Side-chain substitutions in a minibinder against a NifU family protein

A binder at this site must cover exposed nonpolar side chains while also satisfying the charges and loop backbone groups that lie among them. The target is a SUF system NifU family Fe-S cluster assembly protein from a Deltaproteobacteria bacterium. All structures and outcomes here are computational predictions, not experimental measurements.

Target sequence: MLSTADPLDALYRDVVLEHYRKPRNRKPLNHPSASALVQNPLCGDQVRVEIRLERDRLSEVSVRARGCSITVAAGSVMTELVRGCSAQEVRGLMTALRQIVYGEPAASALDDRLRAFARVAQLPARERCALLPWEGLVQALESDSSAA

Starting 74-residue binder: MTQKEFFVELLDEELYEEIAEEAGDDDQLIAEYFSRYIAENKEELPDRYYKFQSALDQFLLYPDRVEEAAEFLQ

Predicted structure:
Amino acid sequence: MLSTADPLDALYRDVVLEHYRKPRNRKPLNHPSASALVQNPLCGDQVRVEIRLERDRLSEVSVRARGCSITVAAGSVMTELVRGCSAQEVRGLMTALRQIVYGEPAASALDDRLRAFARVAQLPARERCALLPWEGLVQALESDSSAA
Amino acid sequence: MTQKEFFVELLDEELYEEIAEEAGDDDQLIAEYFSRYIAENKEELPDRYYKFQSALDQFLLYPDRVEEAAEFLQ
Repeated sequence: MLSTADPLDALYRDVVLEHYRKPRNRKPLNHPSASALVQNPLCGDQVRVEIRLERDRLSEVSVRARGCSITVAAGSVMTELVRGCSAQEVRGLMTALRQIVYGEPAASALDDRLRAFARVAQLPARERCALLPWEGLVQALESDSSAA
Repeated sequence: MTQKEFFVELLDEELYEEIAEEAGDDDQLIAEYFSRYIAENKEELPDRYYKFQSALDQFLLYPDRVEEAAEFLQ
């Protein structure tokens, strides 16, 4: 059976919708290094991020999101992407996702799990939904450490 | 199911008619108005608010697959 679907549609289905239906890493961390609670004031989406840092790198990340499918999926995808990342690497990934959801040119070697959010650029006012978990992660990273 | 039936199932027929009159029967514009209405009235739309928004997102991306968008309301 051959598919004629746009590859971005396949990524959206296989990553975004799948992570919405089966969110990863939602259990609270036993001994988090830091946490943050962030909210989108426009739509009321809410995300709690907990992190554990080991040697200035993320060893565990937990996300609990109350929001639309895009926010839930973005949080779930984030927990898998940022394992082992430094704060600087997290900010780089967030910048790439911002470019993708705003429909801007992005670096050609991006992870497909970020590219899967490209359809968000076609939705009104959904860019912040995709970025909200990342804002929570950056806030948690800034509250725990003086890392740059 | 028709696109009108989807919008009526999403909220109600009276609201659909008000939005459709303003939007001029443009289904994409109707969906964008519904999305704004839902966001502005979140406290008056009980436990299904996020399902409504997810259904509208699916409709906006794939308007020819109305049944798939409606699955988010289940």

The binder initially engages mainly through helix 4. Its Tyr50 lies against the target's Arg66–Cys68 stretch, Asp57 pairs with target Arg126, and Leu60 and Leu61 cover the area around target Leu123. Farther along, binder Tyr62 hydrogen-bonds to target Asp9, and Phe72 meets target Tyr20. Each step modifies the best binder so far, called the current lead, and is compared with it.

Step 1, p.Leu61Arg + p.Phe72Met, ranks worse. Leu61 had nestled among target Tyr12, Arg119 and Leu123, and the variant has no reliable binding pose. A positive charge beside Arg119 is plausibly unfavorable, although the ring facing target Tyr20 is removed too.

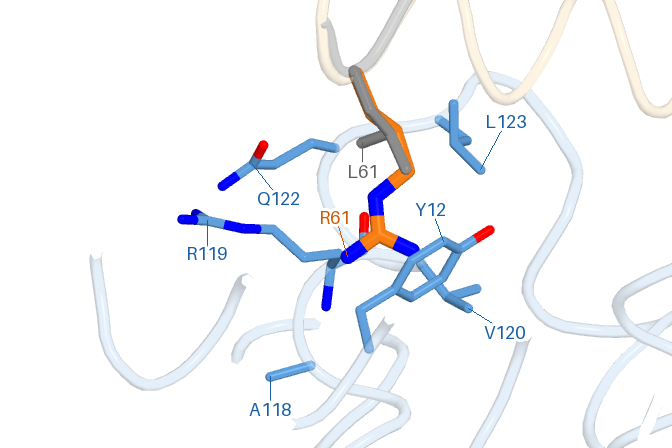
The p.Leu61Arg variant is overlaid on the earlier pose near target Tyr12, Arg119 and Leu123, with the old side chain gray, the new one orange and target residues blue. The close-ups each come from a single predicted structure, whose polar contacts are dashed; the text follows the consensus of the predictions, so the two can differ.

In step 2, p.Leu61Asn alone is predicted to destabilize the complex. Again the model cannot place the binder with confidence. Asparagine is close to leucine in size but polar, suggesting that this patch needs hydrocarbon contact.

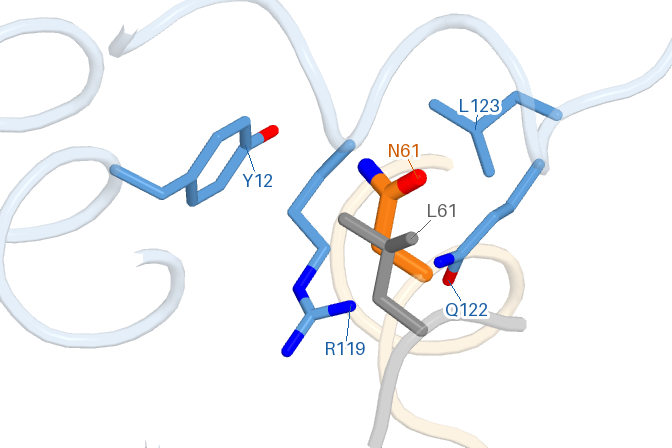
The p.Leu61Asn variant is overlaid on the earlier pose beside target Tyr12, Arg119 and Leu123.

Step 3 introduces p.Tyr50Lys, which is expected to hurt. Tyrosine had hydrogen-bonded to target Arg66 and the Gly44 backbone while resting on Arg66, Gly67 and Cys68. With lysine the pose is uncertain, perhaps because a flexible cation replaces a flat ring next to an arginine. The starting design remains the current lead.

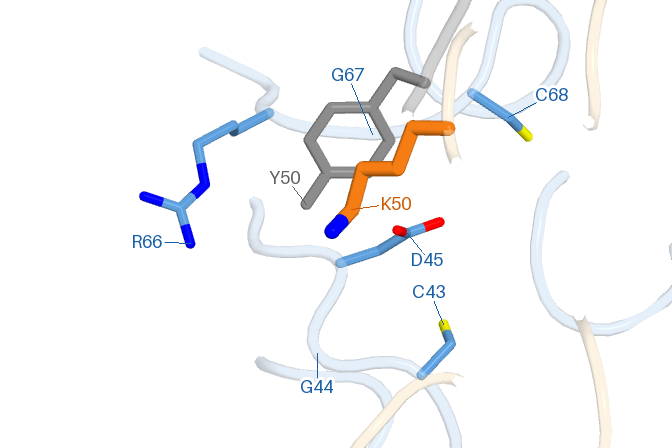
The p.Tyr50Lys site is shown with target Gly44, Arg66, Gly67 and Cys68.

With p.Ser35Asp + p.Tyr50His, step 4 ranks better. In helix 3, where serine had no lasting contact, Asp35 forms a salt bridge to target Arg126, while binder Gln53 loses its hydrogen bond to that residue. His50 gives up tyrosine's hydrogen bonds but keeps a ring against target Asp45 and Gly67. The new charge pair is a plausible source of the gain, though neither substitution is tested alone. Both are carried forward.

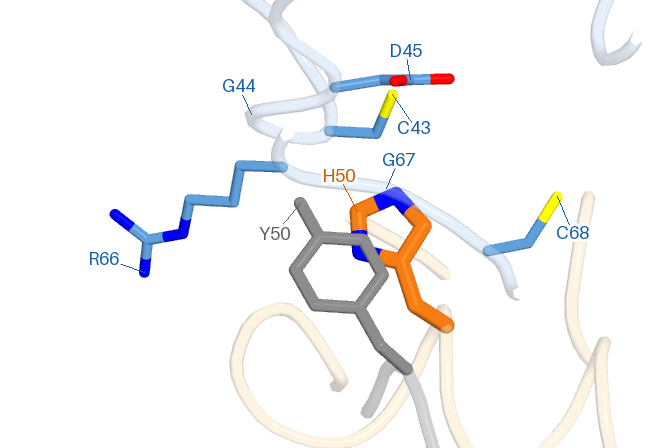
The p.Tyr50His site is shown with target Gly44, Asp45, Arg66 and Gly67.

Step 5, p.Gln3Phe + p.Ala31Val + p.His50Trp, is predicted to stabilize the complex. Val31 reaches target Pro124, which alanine did not, and Trp50 lies on target Arg66, whose flat charged group suits an aromatic partner. Binder Gln53 trades contact with target Arg126 for a hydrogen bond to the Cys43 backbone. Position 3 makes no steady contact before or after. All three substitutions enter the current lead, with their individual shares unknown.

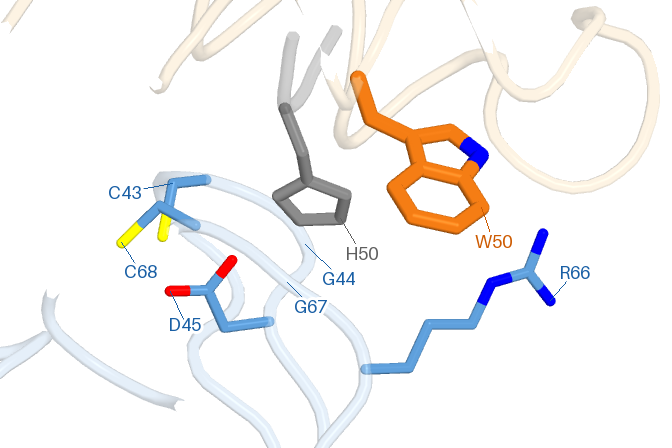
The p.His50Trp site is shown with target Asp45, Arg66 and Gly67.

In step 6, p.Gln58Tyr + p.Phe72Tyr ranks worse. Tyr58 meets target Tyr12 and Arg13, where glutamine had only grazed the surface, and Tyr72 adds contact with target Leu17 and a backbone hydrogen bond with Tyr20. Binder Arg65 now lies near target Arg13, a possible repulsion, but the contacts do not clearly explain the loss.

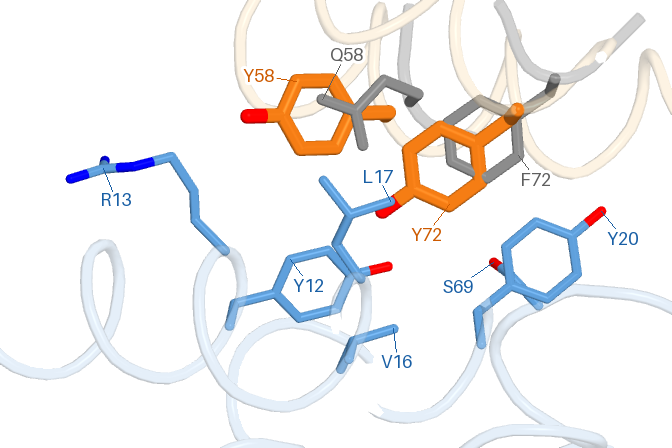
The p.Gln58Tyr + p.Phe72Tyr sites are shown with target Tyr12, Arg13, Leu17 and Tyr20.

Step 7, p.Leu61Met + p.Tyr62Met, is expected to hurt greatly. Met61 retains target Tyr12 and Leu123 but loses Arg119, and Met62 lacks the hydroxyl that bonded to target Asp9. Binder Val31 and Leu60 also leave target Pro124. Flexible chains may fit here less well than a branched side chain and a ring.

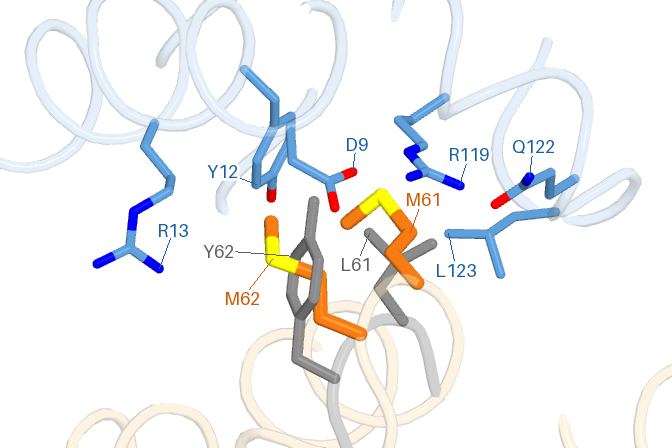
The p.Leu61Met + p.Tyr62Met sites are shown with target Asp9, Tyr12, Arg119 and Leu123.

Step 8 pairs p.Lys42Gly + p.Tyr62Trp and leaves the ranking essentially unchanged. Lys42 had only brushed target Gln39 and Gly44, so glycine forfeits little. Trp62 preserves the hydrogen bond to target Asp9 and the contact with Tyr12, and also reaches Leu2. Another aromatic hydrogen-bond donor thus seems acceptable, but the pair is not retained.

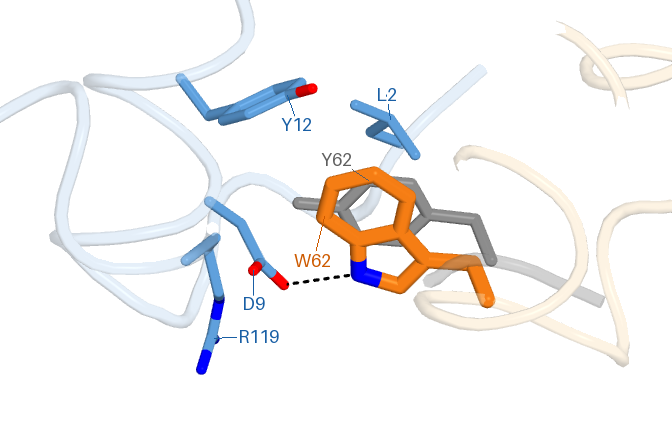
The p.Tyr62Trp site is shown with target Leu2, Asp9 and Tyr12.

In step 9, p.Asp57Glu + p.Phe72His is predicted to destabilize the complex. Glu57 keeps the salt bridge to target Arg126, adding contact with Cys68 and a hydrogen bond to Ser69. His72 still touches target Tyr20 but no longer Ser69. The longer acid's flexibility or the smaller, more polar ring could outweigh the added contacts.

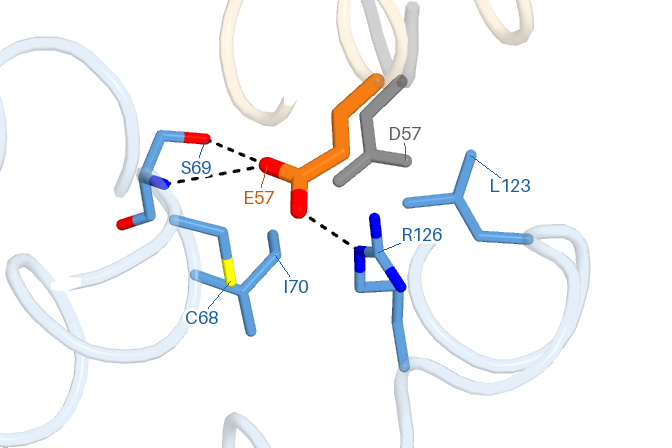
The p.Asp57Glu site is shown with target Cys68, Ser69, Leu123 and Arg126.

Step 10, p.Leu11Phe + p.Gln58Tyr, ranks better. Tyr58 now settles on target Leu17, a suitable nonpolar partner for its ring, while position 11 remains without steady target contact. Binder Leu45 gains a backbone hydrogen bond with target Arg66, although Val31 slips off Pro124 and Gln53 loses its bond to Cys43. Both substitutions join the current lead. The contrast with step 6 suggests that Tyr58's effect depends on what accompanies it.

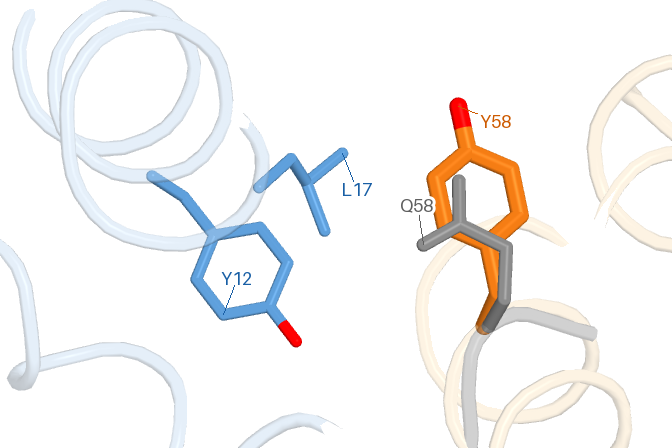
The p.Gln58Tyr site is shown with target Tyr12 and Leu17.

For step 11, p.Val31Gln + p.Asp64Ile ranks far worse. No dependable pose emerges, although Val31 had only skimmed target Ala125 and Arg126, and Asp64 had no lasting partner. The contacts offer little explanation; an effect on the binder's own fold is possible.

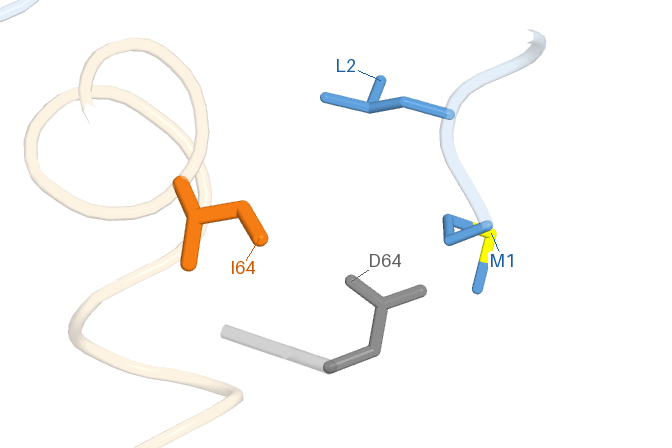
The p.Asp64Ile variant is overlaid on the earlier pose near target Met1 and Leu2.

Step 12, p.Leu45Ala + p.Leu61Met + p.Arg65Ile, is predicted to destabilize the complex severely. The pose is unresolved. Previously, Leu45 bonded through its backbone with target Arg66, Leu61 filled the patch by target Leu123, and Arg65 touched target Leu2. Met61 is shared with step 7, making it a suspect without proving it responsible.

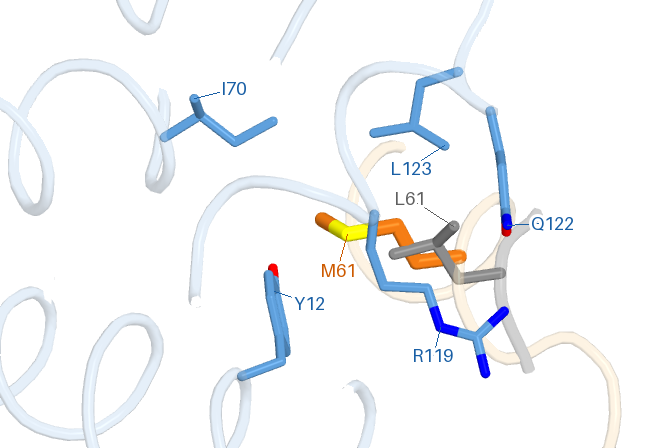
The p.Leu61Met site is shown with target Tyr12, Arg119 and Leu123.

In step 13, p.Ala39Val + p.Trp50Ser + p.Phe72Tyr ranks much worse. The binder shifts: Val39 loses alanine's contact with target Cys43, and Ser50 touches target Gly67 but not Arg66. Hydrogen bonds from binder Lys42 to target Gln39 and from Leu45 to target Arg66 disappear, while Tyr72 keeps target Leu17 and Tyr20 and adds Ser69. The damage therefore seems to center on positions 39 and 50.

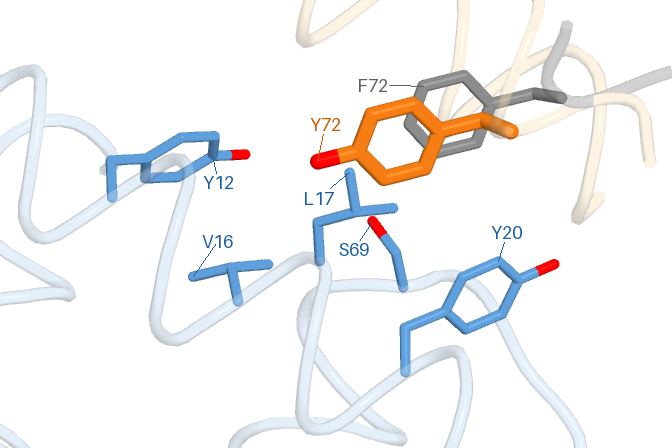
The p.Phe72Tyr site is shown with target Leu17, Tyr20 and Ser69.

Step 14, p.Arg65Phe, makes no appreciable difference to the ranking. Phenylalanine keeps target Leu2, adds Met1 and removes the like charge near target Arg13. This peripheral position apparently contributes little with either residue, and arginine stays.

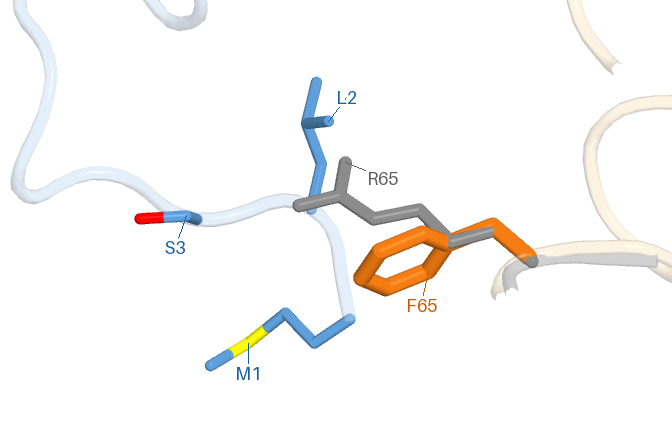
The p.Arg65Phe site is shown with target Met1, Leu2 and Ser3.

Step 15, p.Leu61Glu + p.Tyr62Leu + p.Phe72Met, is expected to hurt badly. The model finds no convincing pose. Glutamate puts a charge on the patch around target Leu123, Leu62 cannot donate a side-chain hydrogen bond to target Asp9, and Met72 offers target Leu17 and Tyr20 no ring. Any of these could contribute.

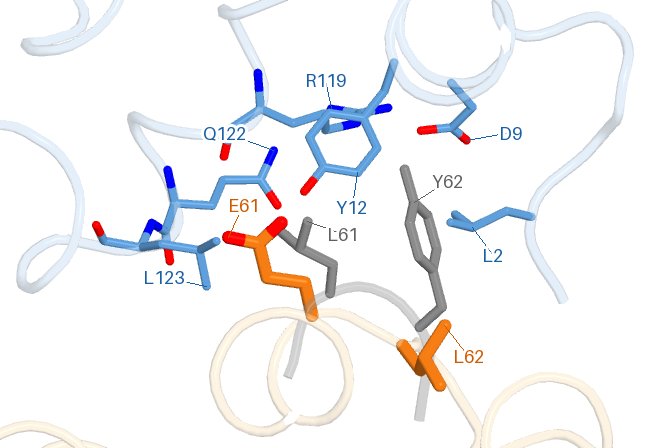
The p.Leu61Glu + p.Tyr62Leu variant is overlaid on the earlier pose near target Asp9, Tyr12, Arg119 and Leu123.

In step 16, p.Gln53Met is expected to help. Methionine keeps glutamine's contacts with target Cys68 and Arg126 and adds Cys43; its nonpolar thioether probably suits the cysteines better than an amide does. Binder Val31 regains target Pro124, Lys42 gains a backbone hydrogen bond with target Arg66, and Trp50 bonds to target Asp45. This variant becomes the current lead.

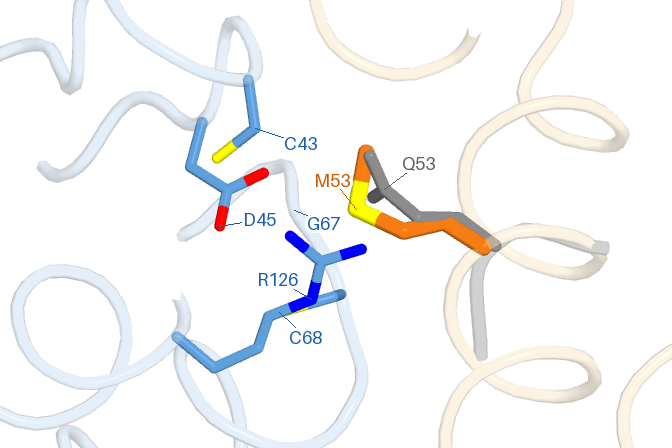
The p.Gln53Met site is shown with target Cys43, Cys68 and Arg126.

Step 17, p.Lys42Gly + p.Leu60Pro + p.Glu68Lys, ranks far worse. No pose can be trusted. Proline probably distorts helix 4, where leucine covered target Leu123 and Pro124. However, Lys42 had by now been engaging target Gly44 and Arg66, and Lys68 reverses a charge near target Arg13, so the cause is not isolated.

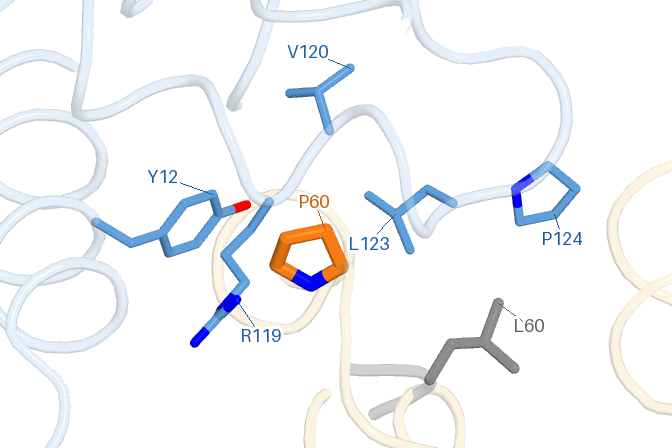
The p.Leu60Pro variant is overlaid on the earlier pose near target Leu123 and Pro124.

The best design overall is that of step 16, carrying p.Gln3Phe + p.Leu11Phe + p.Ala31Val + p.Ser35Asp + p.Tyr50Trp + p.Gln53Met + p.Gln58Tyr. It ranks far better than the start and has a confidently predicted interface.

Final sequence: MTFKEFFVELFDEELYEEIAEEAGDDDQLIVEYFDRYIAENKEELPDRYWKFMSALDYFLLYPDRVEEAAEFLQ

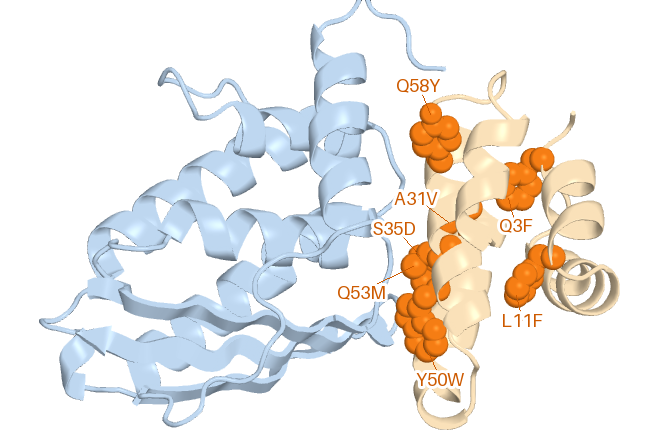
The final complex is shown with the target pale blue, the binder pale orange and side chains that differ from the start as orange spheres.

The predictions favor a binder whose helix 4 carries the interface: leucines at 60 and 61 over the target's Leu123 patch, an aromatic ring at 50 beside target Arg66, and methionine at 53 against target Cys43 and Cys68. Less directly, they support aspartates at 35 and 57 for target Arg126, an aromatic hydrogen-bond donor at 62 for target Asp9, and Tyr58 and Phe72 against target Leu17 and Tyr20. Small nonpolar residues at 31 and 39 round out the modelled contact. The predictions disfavor polar replacement of Leu61 and lysine at 50, and, from combined substitutions only, methionine or charge at 61, serine at 50 and proline at 60. Additional contacts alone do not reliably improve predicted binding.